# Mutating a nanobody against an RCK C-terminal domain-containing protein

The target is the RCK C-terminal domain-containing protein from Archangium gephyra.

Target sequence: MQSSTELPNGYALAELRVPEHAAGKSLQELRLRQTHGLNVVAIQHRGVVNEPIPEAMLCAGEVLLVAGRGERVAALARLWDPER

Starting nanobody, numbered sequentially along the chain: QVQLVESGGGSVQAGGSLRLSCAASGSIFVVILMGWYRQAPGKQRELVAAITIDGIAYYADFVKGRFTISRDNAKNTVYLQMNSLKPEDTAVYYCKAFALVNPDRDEFGNYWGQGTQVTVSS

Backbone model:
Amino acid sequence: MQSSTELPNGYALAELRVPEHAAGKSLQELRLRQTHGLNVVAIQHRGVVNEPIPEAMLCAGEVLLVAGRGERVAALARLWDPER
Amino acid sequence: QVQLVESGGGSVQAGGSLRLSCAASGSIFVVILMGWYRQAPGKQRELVAAITIDGIAYYADFVKGRFTISRDNAKNTVYLQMNSLKPEDTAVYYCKAFALVNPDRDEFGNYWGQGTQVTVSS
Repeated sequence: MQSSTELPNGYALAELRVPEHAAGKSLQELRLRQTHGLNVVAIQHRGVVNEPIPEAMLCAGEVLLVAGRGERVAALARLWDPER
Repeated sequence: QVQLVESGGGSVQAGGSLRLSCAASGSIFVVILMGWYRQAPGKQRELVAAITIDGIAYYADFVKGRFTISRDNAKNTVYLQMNSLKPEDTAVYYCKAFALVNPDRDEFGNYWGQGTQVTVSS
């Protein structure tokens, strides 16, 4: 997790780096909303922001801006941690 | 209901400036991200700039250096200052807001304005 902002009522907005094991999958294939309760609001590559297109393939090193419950953000951040 | 109202569009010669405004109103708990998209005829809508509730700004590559996004959280209003305009910036500009509407039900929504025309002539 590169950064996070606390939102009211236990929500968070966070930047999560796409790990190698998730690279090559689309946002649609990852099912972040359905499986992890997270809404992808933007995709960032080297500071440049693009609209999250469900069918587009993700690359390692891209950063997702996600919103959802803080505990859900933290859980995905641990799962995507490169030290694990 | 959430409504987004854009203003500030118009016609300008190349090299000129315009300032767009967009105000969000209605039943909103918190506006998390506000931004601007644009769509030229025959092209897909593309992200121009976005700004978080904490004021962190993001820009598409084609915009960096010419446009500045800002927001006034007390008014739920986002601004786009567009300088050094080029004919290729001609498009309908749409305001977008991503908001938490009802925190008791984890209810989020994406809301769009109706668009404002920006025309840049050579």

All structures and binding changes described here are computational predictions rather than experimental observations.

## Round 1

What happens when the nanobody takes on Val30Arg and Ile32Val, both in CDR1?

Prediction: The mutant is expected to be a much weaker binder than the starting design. Originally, Val30 rests on the target's Pro8 and Ile32 on its Leu7 and Leu13; after the mutations, the nanobody cannot be placed reliably. A long, charged side chain or a shortened aliphatic one may suit this nonpolar patch poorly, but their effects are not separated. The starting design remains the template, the best design so far, on which each round builds.

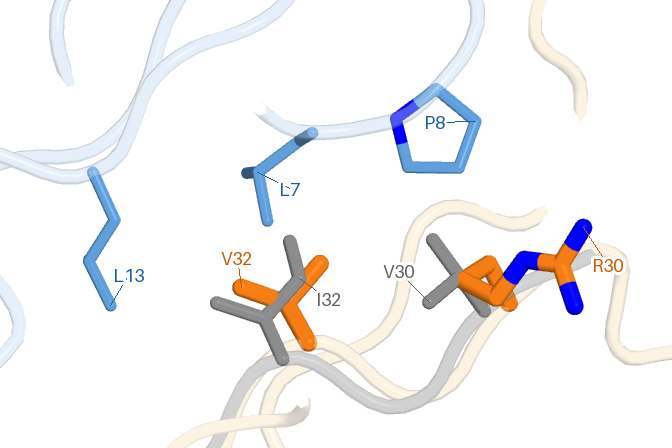
Val30Arg and Ile32Val near target Leu7, Pro8 and Leu13, with old side chains in gray, new ones in orange and target residues in blue. Only one of the repeated predictions is pictured each time, with dashes for its possible hydrogen bonds; the text follows the consensus of the predictions, so the two can differ.

## Round 2

How does the template respond to Ile32Arg in CDR1 with Tyr59Ser in CDR2?

Prediction: A weaker binder is expected, and it docks differently. Arg32 lies against target Tyr11 instead of Leu7 and Leu13, while Ser59 loses the tyrosine's faint contact with target Gly47, Val48 and Val49. Bringing a charge to the leucines is a plausible cause, although the serine may contribute. Neither mutation is kept.

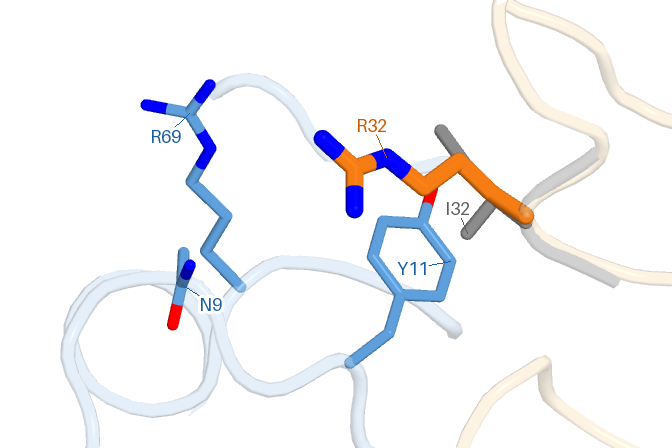
Ile32Arg near target Asn9, Tyr11 and Arg69, with the old binder overlaid on the new pose.

## Round 3

What does Tyr58Ile, in CDR2, do on its own?

Prediction: It is expected to make the nanobody a much weaker binder. Tyr58 hydrogen-bonds to target Glu15 and lies against target Gln44, Val49 and Leu65, whereas the mutant has no dependable modelled pose. Isoleucine lacks the hydroxyl and the broad ring, which suggests that being hydrophobic is not enough here. Tyr58 stays.

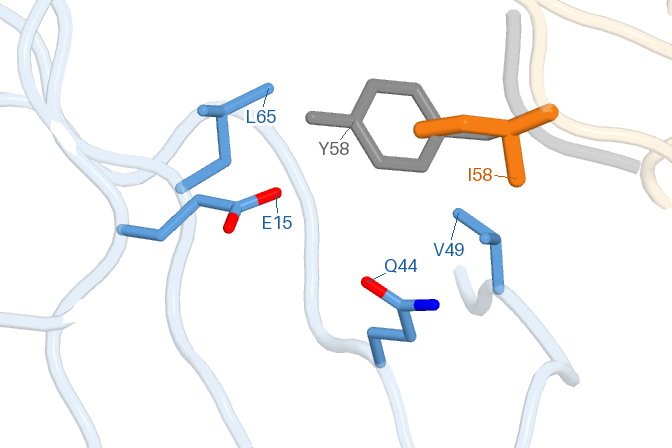
Tyr58Ile with target Glu15, Gln44, Val49 and Leu65.

## Round 4

What follows from combining Val30Glu and Ile32Phe in CDR1?

Prediction: This design is expected to be a weaker binder. Glu30 still touches target Pro8, and Phe32 keeps target Leu7 but trades Leu13 for Tyr11. The nanobody's Phe29 also comes off Pro8. The new ring may be too bulky for the isoleucine's place, though the added charge could matter too. The template is unchanged.

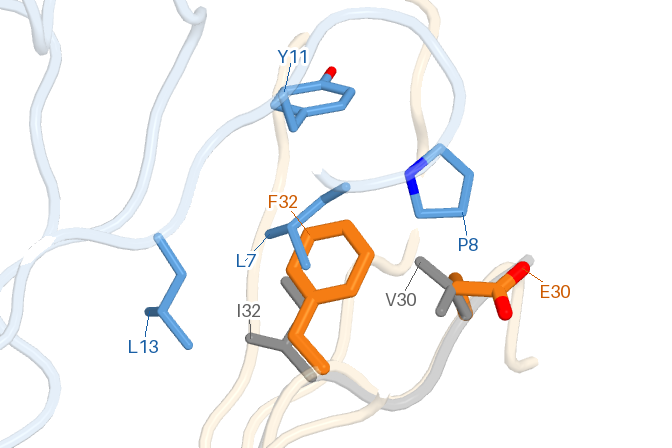
Val30Glu and Ile32Phe beside target Leu7, Pro8, Tyr11 and Leu13.

## Round 5

How do the CDR2 mutations Asp54Leu and Tyr58Val fare together?

Prediction: The result is expected to be a far weaker binder, and no trustworthy complex emerges. Leucine cannot reproduce the hydrogen bond from the Asp54 side chain to target Thr5, nor valine the one from Tyr58 to target Glu15. Given round 3, losing the tyrosine could explain the drop by itself, so the importance of Asp54 stays uncertain. Both mutations are dropped.

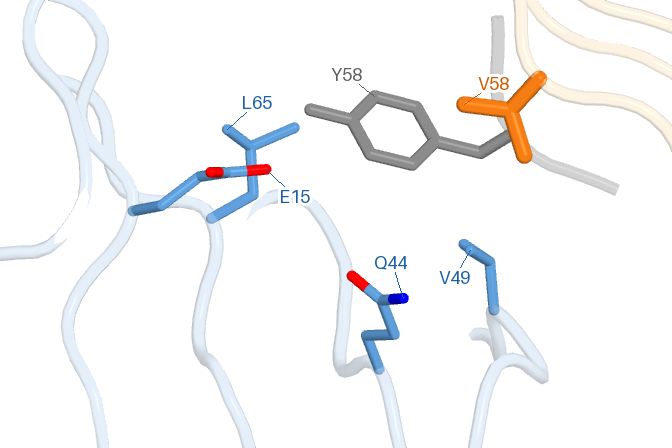
Tyr58Val with target Glu15, Gln44, Val49 and Leu65.

## Round 6

What if CDR2 carries Tyr58Phe and Tyr59Asn?

Prediction: The pair is expected to give a weaker binder. Phe58 stays against target Gln44 and Val49 but loses Leu65 and the hydrogen bond to Glu15. Asn59, like the tyrosine before it, only grazes the target. The loss is milder than in the designs with isoleucine or valine at 58, suggesting that ring and hydroxyl each contribute. The template stands.

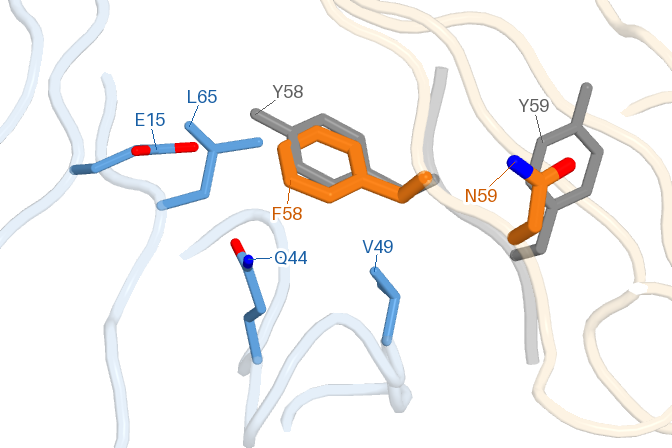
Tyr58Phe and Tyr59Asn near target Glu15, Gln44, Val49 and Leu65.

## Round 7

What is the effect of Thr52Arg in CDR2?

Prediction: With arginine, the nanobody is expected to be a stronger binder. Thr52 touches only target Leu13. Arg52 keeps that contact, reaches target Leu65, hydrogen-bonds to Ser3 and Thr5, and forms a salt bridge with Glu15. Arginine appears to match this mixed surface, laying its aliphatic stem on the leucines and offering its positive tip to the polar and acidic groups. Thr52Arg enters the template.

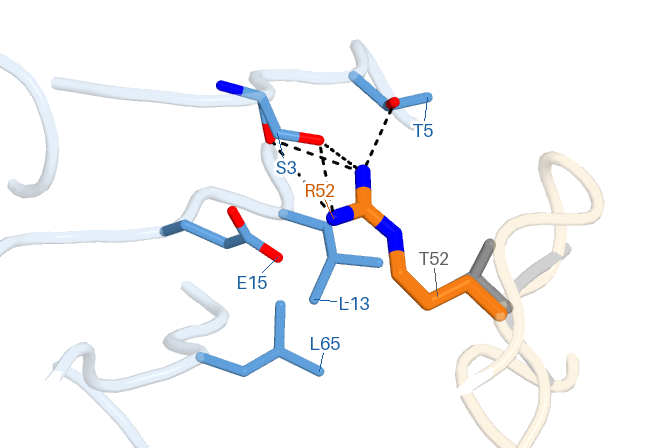
Thr52Arg among target Ser3, Thr5, Leu13, Glu15 and Leu65.

## Round 8

How do Ile32Val and Leu33Phe, neighbours in CDR1, affect the new template?

Prediction: The mutant is expected to be about as strong a binder as the template. Val32 retains target Leu7 and Leu13, and Phe33 meets target Val41 and Leu65 as the leucine does. Nonpolar side chains still cover the same nonpolar surfaces, so either both changes are tolerated or their effects cancel. The pair is not carried forward.

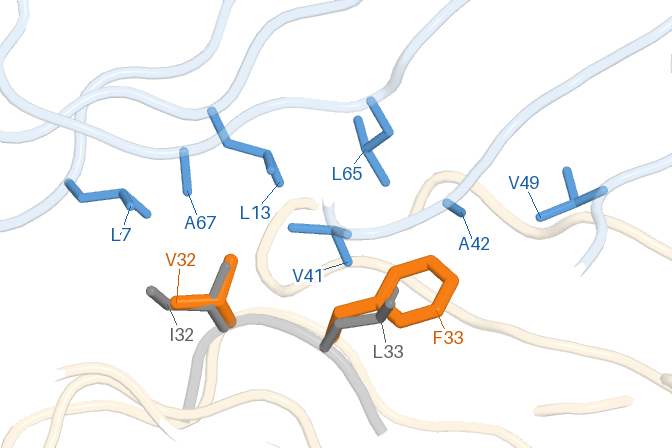
Ile32Val and Leu33Phe with target residues including Leu7, Leu13, Val41 and Leu65.

## Round 9

What comes of Leu100Ile in CDR3?

Prediction: Neither a stronger nor a weaker binder is expected. Both isomers lean on target Tyr11, so this hydrophobic contact seems insensitive to where the side chain branches. The template keeps Leu100.

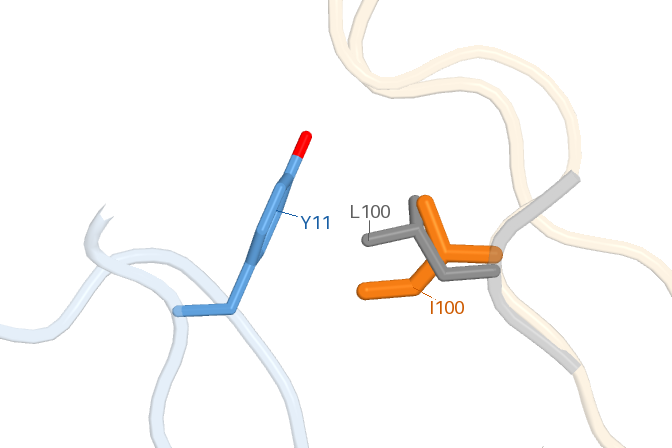
Leu100Ile beside target Tyr11.

## Round 10

What happens when Leu33Phe in CDR1 is paired with Asn110His in CDR3?

Prediction: This combination is expected to be a stronger binder. Phe33 adds target Ala42 to the existing contacts with Val41 and Leu65. Asn110 has no lasting hold on the target, but His110 hydrogen-bonds to the backbone of target Val40 and sits against Val41, as a polar aromatic ring can. Since Leu33Phe was part of a neutral pair in round 8, histidine is the likelier source of the gain, although neither mutation is isolated. Both join the template.

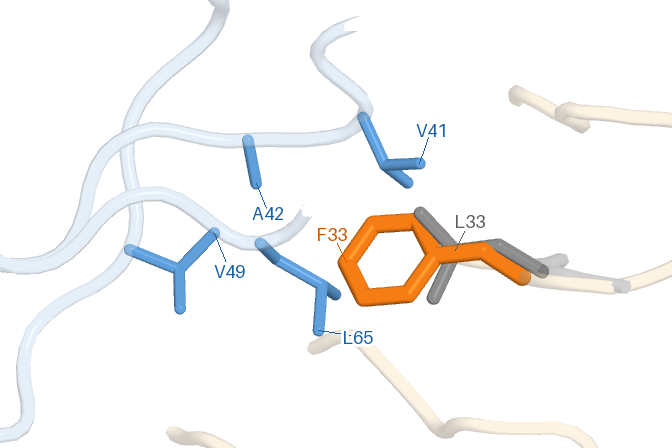
Leu33Phe with target Val41, Ala42, Val49 and Leu65.

## Round 11

Where do Phe29Val in CDR1 and Arg52Ile in CDR2 leave the design?

Prediction: It is expected to be a much weaker binder. Val29 merely brushes target Pro8 and Asn9, on which the phenylalanine rests. Ile52 keeps target Leu13 but gives up Leu65, the Thr5 hydrogen bond and the Glu15 salt bridge. The nanobody's Phe33 and His110 also lose contacts, and some new packing elsewhere does not appear to compensate. Round 7 suggests that removing the arginine accounts for part of the drop. Neither mutation is retained.

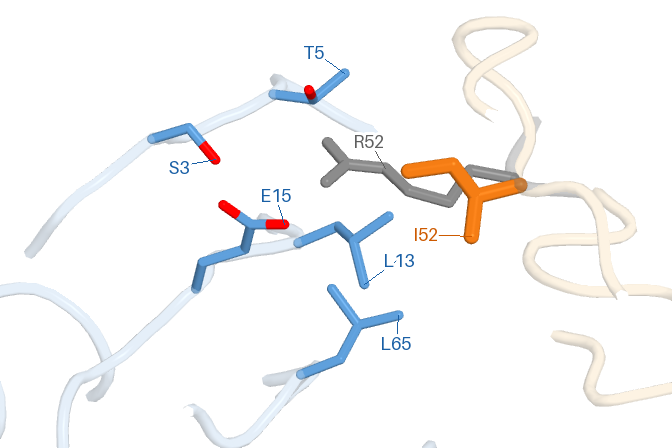
Arg52Ile among target Ser3, Thr5, Leu13, Glu15 and Leu65.

## Round 12

What do Ile32Leu in CDR1 and Asp106Asn in CDR3 do together?

Prediction: They are expected to produce a weaker binder. Leu32 holds target Leu7 but lets go of Leu13. Asn106 preserves the hydrogen bond to target Tyr11 but, being neutral, cannot form the salt bridge with target Arg69. Either loss could outweigh the contacts gained elsewhere, such as a hydrogen bond from Arg52 to target Ser3. The template stays as it is.

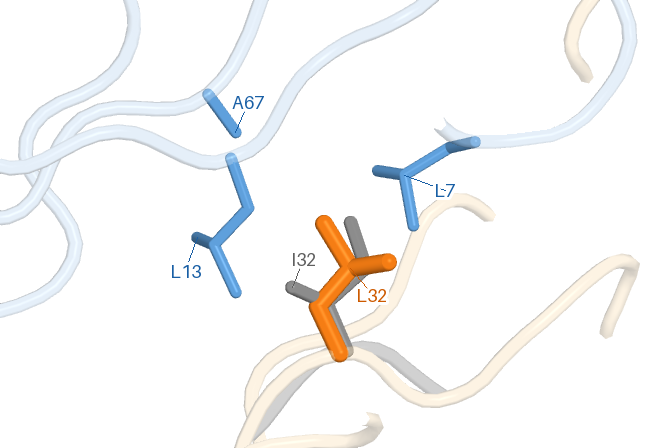
Ile32Leu near target Leu7, Leu13 and Ala67.

## Round 13

How does the design fare with Tyr59Val in CDR2 and Pro103Thr in CDR3?

Prediction: A stronger binder is expected. Position 59 makes no persistent contact before or after. Thr103 keeps the proline's backbone hydrogen bonds to target Tyr11 and Arg69, and its packing shifts from target Asn9 to Tyr11. The nanobody's Asp106 now nestles against Tyr11 and Arg69, and its Tyr58 against target Gln44. Replacing the rigid proline may let the loop settle, though an indirect effect of Val59 is possible. Both mutations are carried forward.

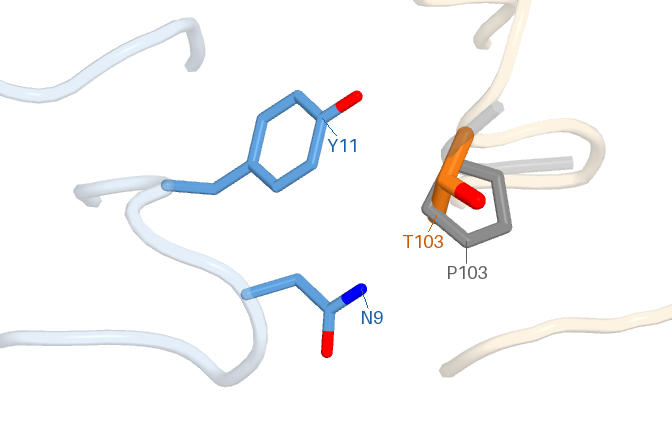
Pro103Thr beside target Asn9 and Tyr11.

## Round 14

What results from Tyr58Ile in CDR2 together with Thr103Pro in CDR3?

Prediction: The mutant is expected to be a weaker binder. Ile58 touches only target Val49, without the tyrosine's hydrogen bonds to Glu15 and Gln44. Pro103 maintains the backbone hydrogen bonds, but both it and the nanobody's Asp106 lose their packing against target Tyr11. The direction agrees with rounds 3 and 13, although these contacts do not explain why the drop is smaller than in round 3. The template is retained.

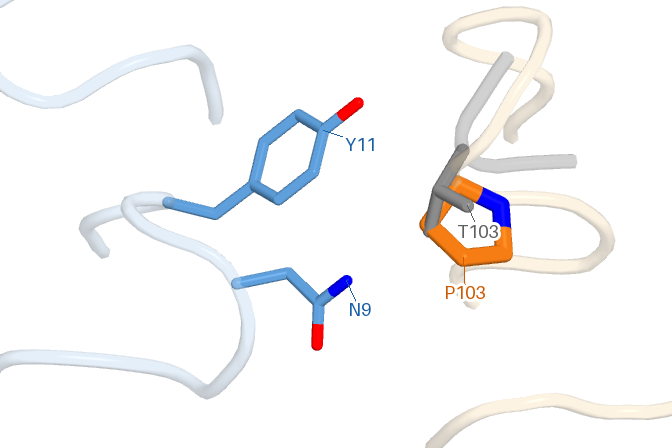
Thr103Pro beside target Asn9 and Tyr11.

## Round 15

What does adding a hydroxyl through Phe98Tyr, in CDR3, do?

Prediction: The nanobody is expected to become a far weaker binder. Phe98 fits against target Asn39, Val41 and Ala67, of which Tyr98 keeps only Val41. The nanobody's Tyr58, Asp106 and Phe108 lose contacts as well. The site probably has no room or no good partner for a hydroxyl, so a small addition disturbs the wider interface. Phe98 stays.

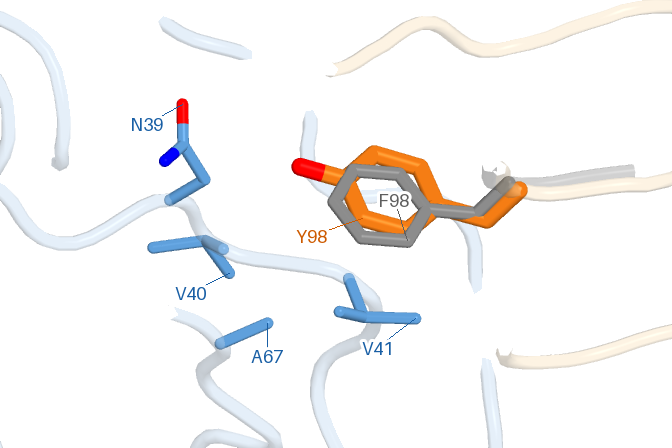
Phe98Tyr with target Asn39, Val40, Val41 and Ala67.

## Round 16

How does the template respond to Thr103Pro and His110Asp, both in CDR3?

Prediction: A much weaker binder is expected. Pro103 again loses the packing on target Tyr11. His110 bonds to the backbone of target Val40 and touches Val41 and Pro52, while Asp110 makes no stable contact. The proline was also present in the milder loss of round 14, which points to the aspartate, probably too short and too charged for this largely nonpolar spot. Neither mutation is kept.

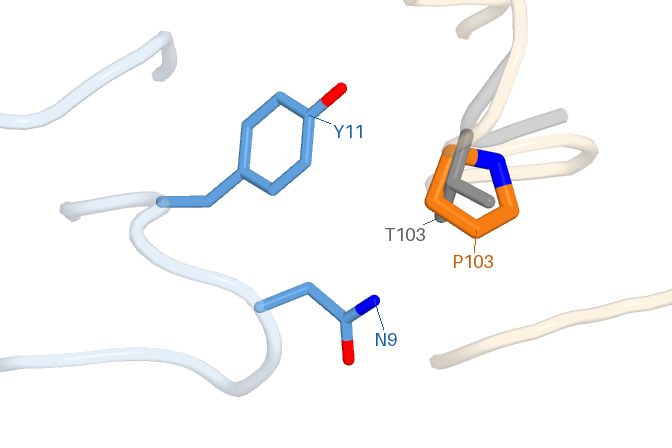
Thr103Pro with target Asn9 and Tyr11.

## Round 17

What if Phe29Leu in CDR1 accompanies Leu100Ile in CDR3?

Prediction: The design is expected to be a weaker binder. Leu29 still meets target Pro8 and Asn9 and adds Tyr11, which Ile100 also touches. However, the nanobody's Thr103 loses its hydrogen bond and packing with Tyr11, and Phe98 leaves target Ala67. Leu100Ile alone was neutral on an earlier template, so Phe29Leu is the likelier cause, perhaps by unsettling CDR3. The template is unchanged.

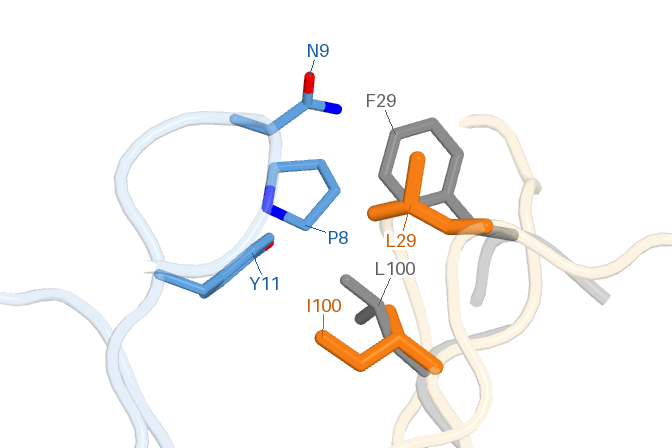
Phe29Leu and Leu100Ile near target Pro8, Asn9 and Tyr11.

## Round 18

What is the effect of Asp106Met alone, in CDR3?

Prediction: Methionine is expected to make this a weaker binder. It still lies against target Tyr11 and Arg69, but without the aspartate's hydrogen bond to the former or salt bridge with the latter. The backbone of the nanobody's Thr103 also loses its bond to Arg69. Along with round 12, this suggests that the position benefits from a negative charge as well as packing. Asp106 remains.

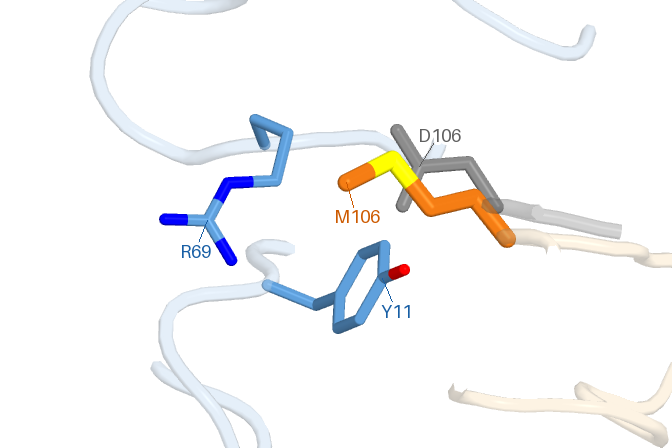
Asp106Met beside target Tyr11 and Arg69.

## Round 19

What follows from Arg52Ser in CDR2 combined with Asp106Asn in CDR3?

Prediction: This mutant is expected to be a far weaker binder, and its position on the target is uncertain. The mutations remove the charges that pair Arg52 with target Glu15 and Asp106 with target Arg69. Serine also lacks the stem that covers target Leu13 and Leu65. Asp106Asn was part of a smaller loss in round 12, so Arg52Ser probably adds substantially. Both are discarded.

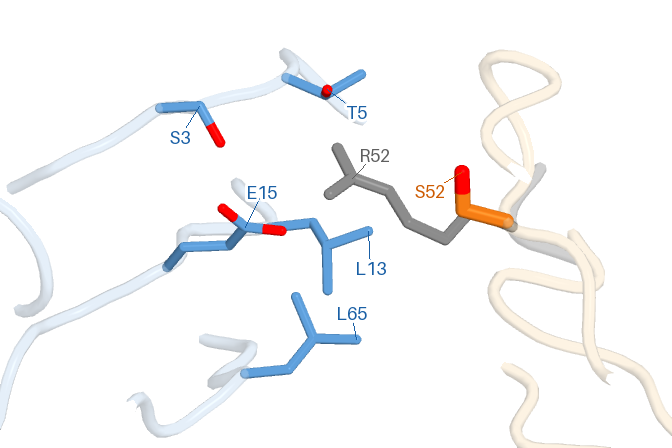
Arg52Ser among target Ser3, Thr5, Leu13, Glu15 and Leu65.

## The final design and what the target wants

The best design is the template from round 13, carrying Leu33Phe, Thr52Arg, Tyr59Val, Pro103Thr and Asn110His. It is expected to be a much stronger binder than the starting nanobody.

Final sequence: QVQLVESGGGSVQAGGSLRLSCAASGSIFVVIFMGWYRQAPGKQRELVAAIRIDGIAYVADFVKGRFTISRDNAKNTVYLQMNSLKPEDTAVYYCKAFALVNTDRDEFGHYWGQGTQVTVSS

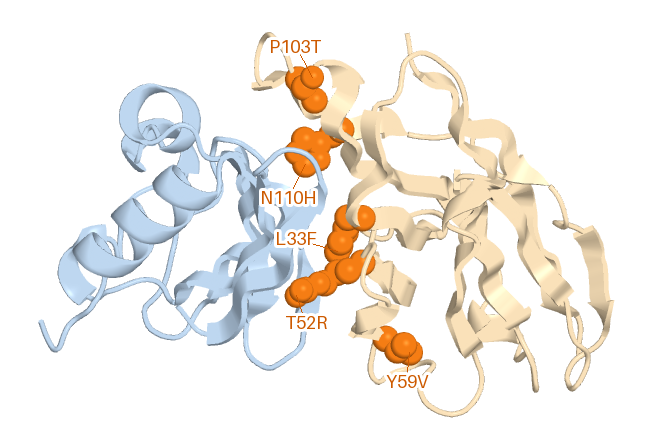
The whole final complex, with the target in pale blue, the nanobody in pale orange and side chains that differ from the start as orange spheres.

The predictions favor a binder that covers the target's nonpolar strands with closely fitting side chains. Phe98 against target Val41 and Ala67 is the clearest case. Phe29 covers target Pro8, Phe33 covers target Val41 and Leu65, and leucine or isoleucine at 100 rests on target Tyr11. At 32, isoleucine and valine can span target Leu7 and Leu13, whereas leucine, phenylalanine and arginine do not.

Around this packing, they favor matched polar groups: arginine at 52 and tyrosine at 58 facing target Glu15, and aspartate at 106 facing target Arg69 and Tyr11. Histidine at 110 and threonine at 103 also appear helpful, though each is tested only alongside another mutation. Position 59 makes little direct contact. Nanobody Tyr37, Lys96 and Trp112 meet target Glu51 in the final model, but their contribution is untested.

The predictions argue against a hydroxyl on the ring at 98, an aliphatic replacement at 58 and loss of charge at 52 or 106. On the less certain evidence of paired mutations, they also disfavor a smaller side chain at 29, a charge at 30 or 32, and aspartate at 110.